# Editing a nanobody against NleG

The target is the non-LEE-encoded effector NleG from Escherichia coli.

Target sequence: MLRNRILSALPGMGGRNSLQEKISECAFTVDIEKLQCPITLEQPEKGIFVKNSDGSDVCTLFDAAAFSRLTGEDLPHPLTREPITSSMIVSQEQCIYDQAKGNFVIK

Starting nanobody, numbered sequentially: QVQLQESGGGLVEAGGSLRLSCLGSGLTGPLNAMGWFRQAPGKEREFVASIDRDGKLTNYADSVKGRFTISRDNAKNTVYLQMSSLKPEDTAVYYCAGRRGYGANVWGQGTQVTVSS

Structure prediction before any mutation:
């Protein structure tokens, strides 16, 4: 009985960790050539798709470790300069390449 | 049209130092991330260092950590690579790269760095 109350009484411990948890959930092994991360300027081995803004359906591929560092430093989205929210982090399955836009988009 | 031009390469003794510069032209504002890559003869191009638009987030290859420092001056549209404690293994053509936005990287033509033993 007391265990449940104690564990639930630790507010704020998950705040900054919610972005890190979402990054971990959505990171994937990249097998698509010629996609460079805007942070590292390299094709990532482990990648993550991030929406360009909270209301955008255009996604950018980032190196997962570099993106994790960026969010840990509380820095804005590198291309749009907007605050990063967990809803901007999406799974690989949610994205598809749109040849007309030359970009990834939400399905 | 954006162009990147490297300078500052040359011959240096092992243990020495060298500073590379990369000047961007044809810009309407600062590039997003900028960085340095290198290619030794017979090897593939490898990442050296990158720096974000504001100069707050830097990344380095393990082989150069603690010896190389990347910096940028957005007023001059220039990125620098300060190289210290140089080793013969650092001998390569060094390429500047920049990211304008969503598109592909922009590349310079490279500058030769040769470290004698």
């Amino acid at each position: 009985m007391l265990r449940n109350r104690i564990l639930s009484a630790l507010p704020g411990m998950g705040g900054r960790n919610s972005l890190q948890e979402k990054i971990s959930e959505c990171a994937f092994t990249v097998d698509i050539e010629k996609l460079q991360c805007p942070i590292t300027l390299e094709q990532p081995e482990k990648g993550i798709f991030v929406k360009n803004s909270d209301g955008s359906d255009v996604c950018t591929l980032f190196d997962a470790a570099a993106f994790s560092r960026l969010t840990g430093e509380d820095l804005p989205h590198p291309l749009t300069r907007e605050p990063i929210t967990s809803s901007m982090i999406v799974s690989q399955e949610q994205c598809i390449y749109d040849q007309a836009k030359g970009n990834f988009v939400i399905k | 049209q954006v162009q990147l031009q490297e300078s500052g390469g040359g011959l240096v003794e092992a243990g020495g130092s060298l500073r590379l510069s990369c000047l961007g032209s044809g810009l309407t504002g600062p590039l997003n991330a900028m960085g340095w890559f290198r290619q030794a003869p017979g090897k593939e191009r490898e990442f050296v260092a990158s720096i974000d638009r504001d100069g707050k987030l830097t990344n380095y290859a393990d082989s150069v950590k603690g010896r190389f420092t990347i910096s940028r001056d957005n007023a001059k549209n220039t990125v620098y690579l300060q190289m210290s404690s140089l080793k013969p293994e650092d001998t390569a053509v060094y390429y500047c790269a920049g990211r304008r936005g969503y598109g592909a990287n922009v590349w310079g033509q490279g500058t030769q760095v040769t470290v004698s033993s």

Every structure and binding effect described here is a computational prediction, not a measurement.

## Step 1: S to H at position 50

The nanobody's S50 hydrogen-bonds to the backbone of target I39 and rests against target T40. Can histidine take over?

Result: Predicted binding is greatly reduced, and no reliable pose emerges. The ring probably needs more room than serine's small hydroxyl.

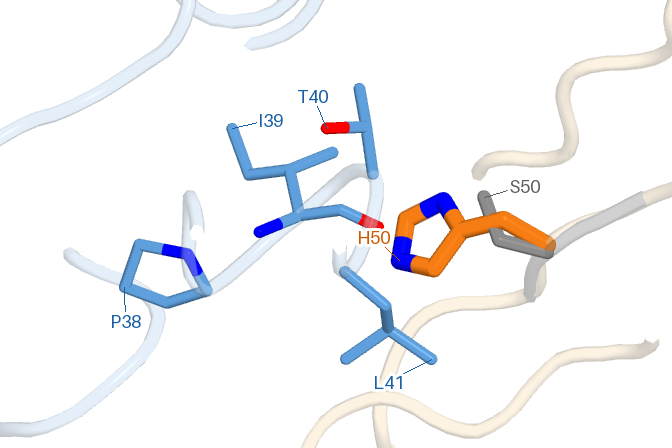
S to H at position 50 overlaid on the earlier pose near target I39 and T40, with the old side chain gray, the new orange and the target blue. Throughout, dashed lines are the polar contacts of just the one model drawn; the discussion ignores those that don't recur across predictions.

## Step 2: R to E at position 53, N to I at position 105

R53 sits near the like-charged target R81. N105 touches target Q36 and L41, hydrogen-bonding to the latter's backbone. What follows from changing both?

Result: Predicted affinity falls sharply. Removing a charge repulsion should help in principle, but either edit could be responsible for the loss.

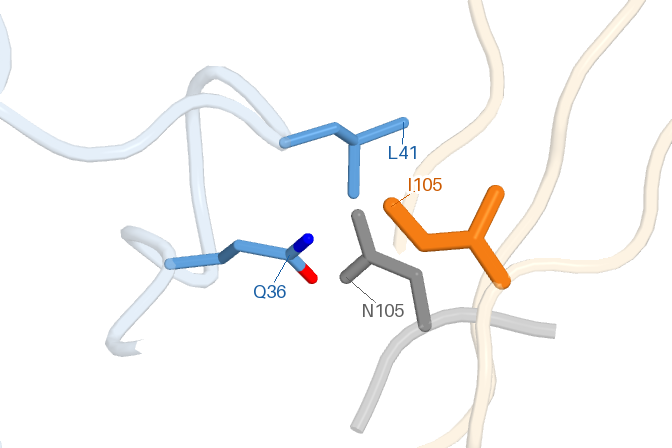
N to I at position 105, beside target Q36 and L41.

## Step 3: S to M at position 50, D to E at position 54

S50 bonds to the target backbone, while D54 forms a salt bridge with target R81. Do longer side chains suit them?

Result: The pair is predicted to be very harmful. Glutamate keeps the charge, so suspicion falls on methionine, which is bulky like histidine, though neither edit is tested alone.

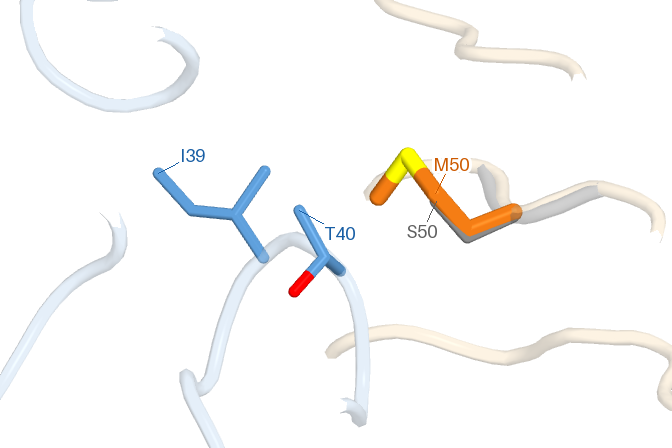
S to M at position 50, overlaid near target I39 and T40.

## Step 4: N to I at position 105

N105 lies against target Q36 and bonds to the backbone of target L41. How does isoleucine fare by itself?

Result: It scores far below the working design. Its side chain cannot hydrogen-bond, and this version of the interface may depend on that backbone link.

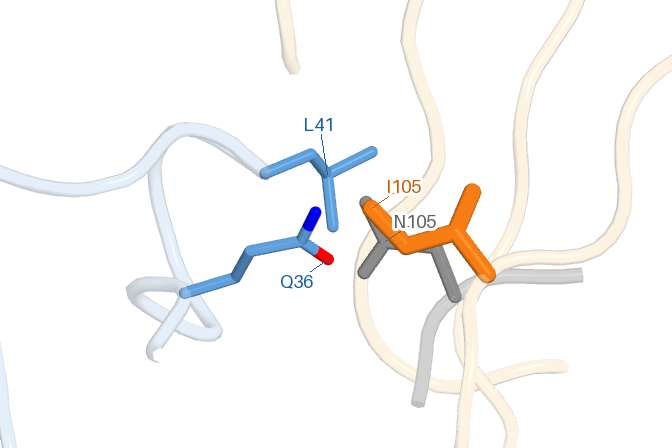
N to I at position 105, with target Q36 and L41.

## Step 5: A to V at position 33

A33, in CDR1, nestles against target I39 and L41. Would a larger hydrophobic group fit?

Result: Predicted binding is reduced. The chemistry matches, but valine's two extra methyl groups may crowd a snug site.

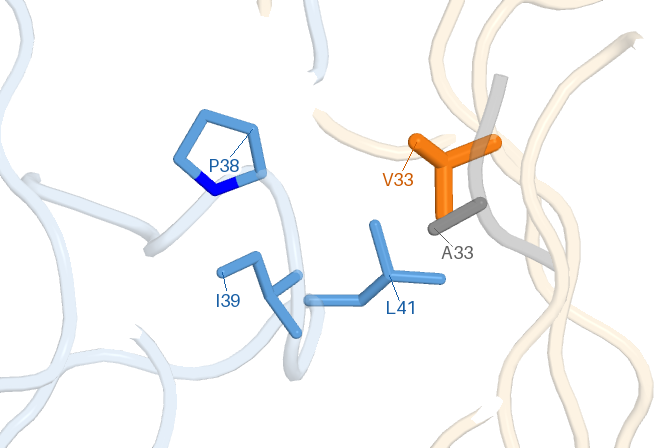
A to V at position 33, beside target I39 and L41.

## Step 6: A to I at position 33, Y to D at position 102

A33 meets target I39 and L41, whereas Y102 only grazes target T60, L79 and N103. What do isoleucine and aspartate bring?

Result: Together they are predicted to impair binding severely. Crowding at position 33 is again plausible, and the new charge may contribute.

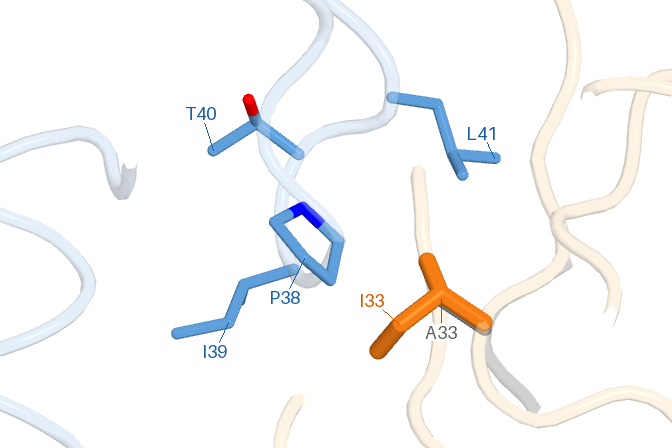
A to I at position 33, overlaid near target I39 and L41.

## Step 7: A to V at position 33, T to S at position 58

T58 hydrogen-bonds through its backbone to target R69. What if it shrinks while A33 grows beside target I39 and L41?

Result: Predicted affinity falls steeply. The drop exceeds that of valine alone, suggesting that serine adds a cost, which a backbone contact does not explain.

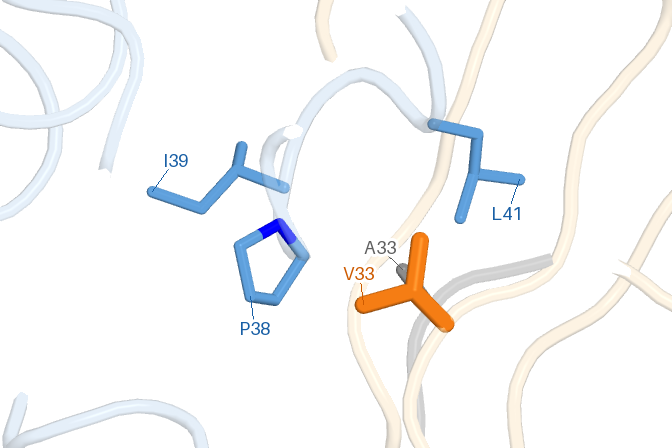
A to V at position 33, with target P38, I39 and L41.

## Step 8: D to A at position 54, L to K at position 57

D54 pairs with target R81, and L57 leans on target R69 and L70. Can this CDR2 stretch become more positive?

Result: Predicted binding is much reduced. Lysine may repel target R69, and alanine cannot form a salt bridge, but their effects are not separated.

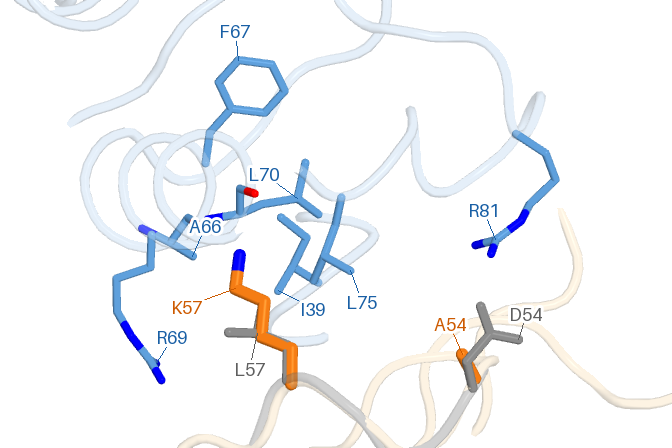
D to A at position 54 and L to K at position 57, overlaid near target R69, L70 and R81.

## Step 9: R to E at position 53, G to S at position 98

R53 faces target R81, and G98 just brushes target L41. How does the charge reversal fare alongside serine?

Result: The variant scores far below the working design. Position 98 may lack room for a side chain, although the contacts leave the cause open.

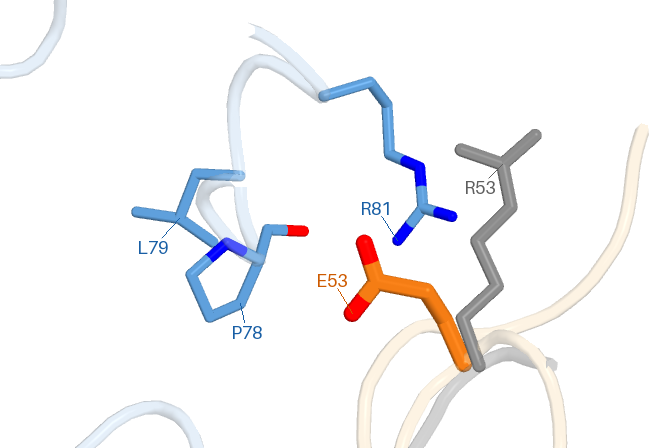
R to E at position 53, overlaid near target R81.

## Step 10: R to Q at position 99

R99, in CDR3, lies along target P38 and L41 and hydrogen-bonds to the backbone of target Q36. Is glutamine a substitute?

Result: The edit is predicted to be very harmful. The site probably favors a long side chain, a positive charge or both.

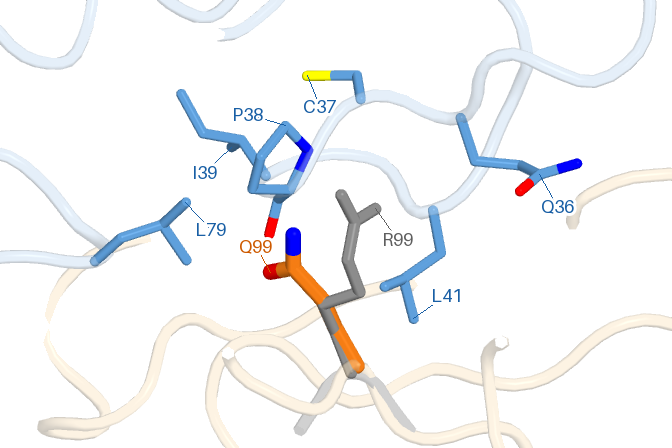
R to Q at position 99, overlaid near target Q36, P38 and L41.

## Step 11: G to D at position 35, A to K at position 104

G35 has glancing contact with target L41, as A104 does with target Q36. What happens when both become charged?

Result: Predicted affinity falls a long way. Aspartate beside a hydrophobic leucine is a plausible cause, though lysine could also matter.

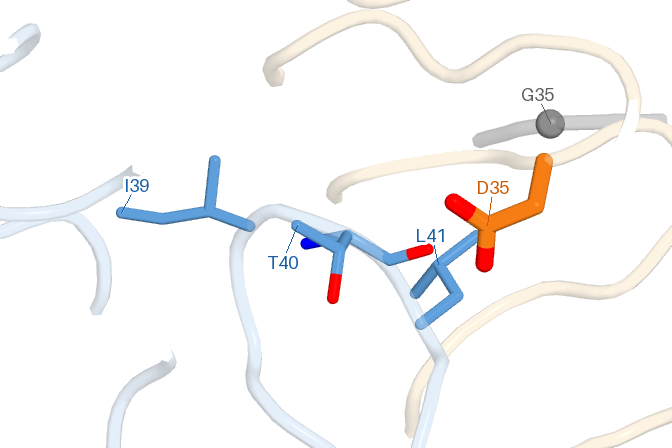
G to D at position 35, overlaid near target L41.

## Step 12: N to D at position 32, R to K at position 99

N32 skims target P78 and L79, while R99 engages target Q36, P38 and L41. Do these conservative edits matter?

Result: Predicted binding is essentially unchanged, so the starting nanobody remains the working design. D32 now touches target L79, and K99 keeps target P38 and L41 without the backbone bond. Elsewhere, Y102 gains a hydrogen bond to target N52 and A33 loses target I39. Length and charge may matter most at position 99, unless the new contacts mask a loss.

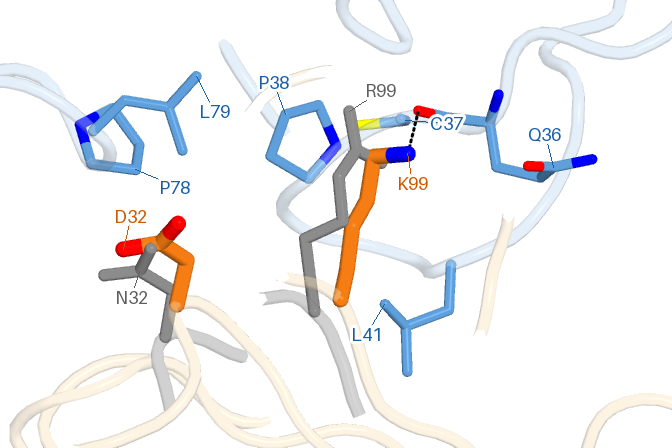
N to D at position 32 and R to K at position 99, near target P38, L41 and L79.

## Step 13: D to Y at position 54, L to M at position 57

D54 bridges to target R81, and L57 contacts target R69 and L70. Would tyrosine and methionine serve?

Result: The pair is predicted to impair binding greatly. Losing the salt bridge with no replacement may be the reason, as may a poor fit of either newcomer.

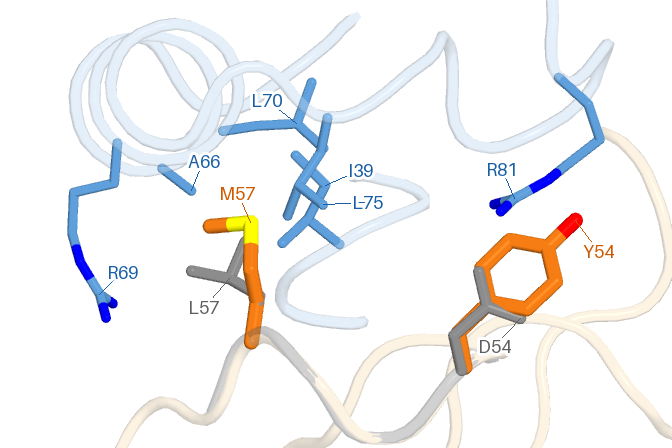
D to Y at position 54 and L to M at position 57, overlaid near target R69, L70 and R81.

## Step 14: D to Y at position 52, R to E at position 53

D52 has no lasting contact with the target, and R53 sits near the positive target R81. What does replacing these neighbors do?

Result: Predicted binding is improved, and both edits enter the working design. Y52 settles against target I39, L70 and P78, while E53 forms a salt bridge with target R81 and D54 loses its own. S50 shifts its hydrogen bond to the backbone of target T40, and F37 loses touch with target E42. Covering a hydrophobic patch and turning repulsion into attraction could both contribute.

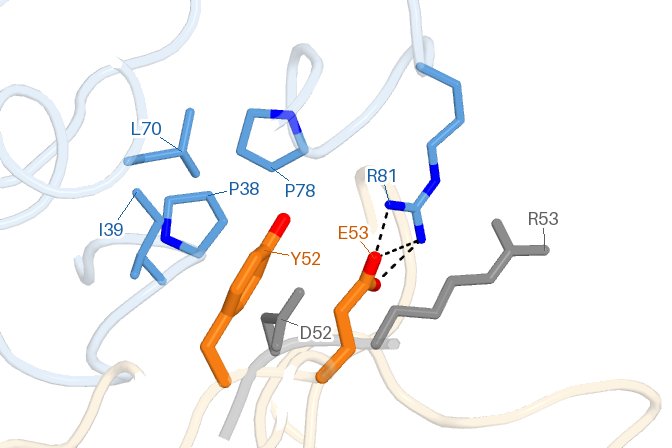
D to Y at position 52 and R to E at position 53, near target I39, L70, P78 and R81.

## Step 15: Y to E at position 52

Y52 now covers target I39, L70 and P78. Can glutamate stand in?

Result: Predicted affinity falls sharply, so tyrosine stays. Both acids seen here probably suit this nonpolar patch less well than an aromatic ring.

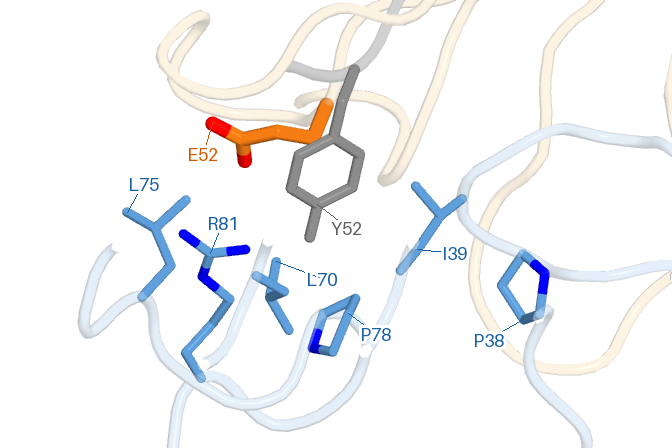
Y to E at position 52, beside target I39, L70 and P78.

## Step 16: D to N at position 54, L to I at position 57

D54 now rests on target L75, and L57 on target R69 and L70. What about a neutral amide and a differently branched chain?

Result: The pair is predicted to be helpful and joins the working design. Both positions keep their partners, so contacts alone do not explain the gain. With E53 pairing with target R81, a charge at position 54 may be unnecessary.

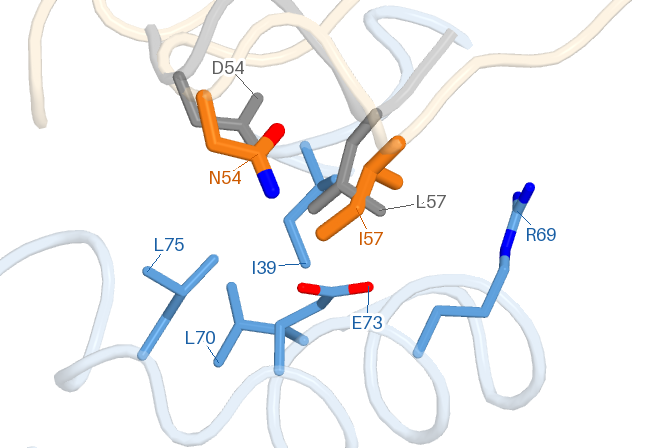
D to N at position 54 and L to I at position 57, near target R69, L70 and L75.

## Step 17: N to I at position 105

In the working design, N105 hydrogen-bonds to target Q36. How does isoleucine fare in this setting?

Result: Predicted affinity rises, and the edit is kept. I105 lies against target Q36 and L41. Unlike in step 4, asparagine has no bond to the target L41 backbone to give up, which may let the hydrophobic contact pay off.

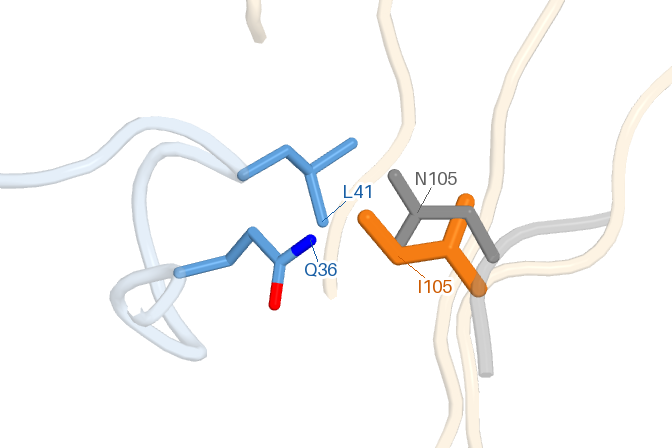
N to I at position 105, near target Q36 and L41.

## Step 18: A to Q at position 33, Y to H at position 102

A33 touches target I39 and L41, and Y102 now rests on target L79. Do more polar residues suit these spots?

Result: Predicted binding is greatly reduced, and neither edit is kept. Glutamine may crowd position 33, while histidine may cover the leucine less well.

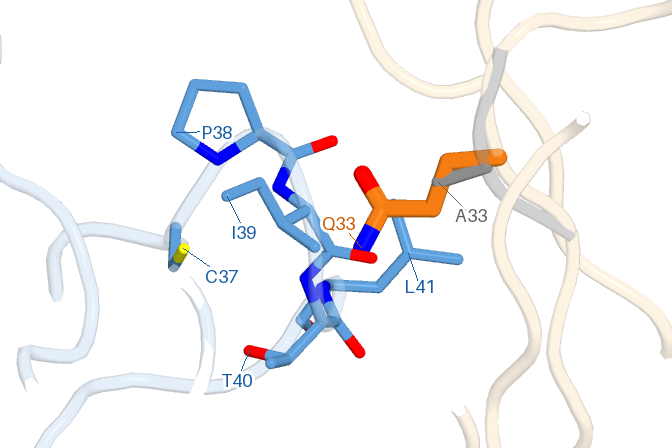
A to Q at position 33, overlaid near target I39 and L41.

## The final design

The best design comes from step 17 and carries Y52, E53, N54, I57 and I105. Its predicted binding is greatly improved over the start, and its interface is modelled with confidence.

Final sequence: QVQLQESGGGLVEAGGSLRLSCLGSGLTGPLNAMGWFRQAPGKEREFVASIYENGKITNYADSVKGRFTISRDNAKNTVYLQMSSLKPEDTAVYYCAGRRGYGAIVWGQGTQVTVSS

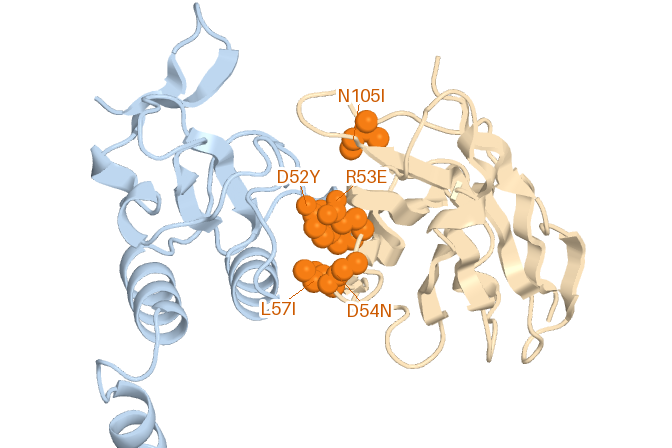
The final complex, with the target pale blue, the nanobody pale orange and the changed side chains as orange spheres.

## What NleG wants from a binder

The predictions favor covering two hydrophobic areas. Around target I39, L70 and P78, they prefer aromatic Y52 supported by aliphatic I57. Around target L41, they prefer small A33, framework F37 and a long, positive side chain at position 99. I105 is favored there only with the CDR2 edits in place.

Polar contacts complete the modelled interface: small S50 bonds to the backbone of target T40, acidic E53 pairs with target R81, and basic K56 pairs with target E73. With E53 present, position 54 can be neutral.

The predictions argue against bulk at positions 33 and 50, an acid at 52 and glutamine at 99. Charges at 35 and 57 also look unfavorable, though that evidence comes only from paired edits.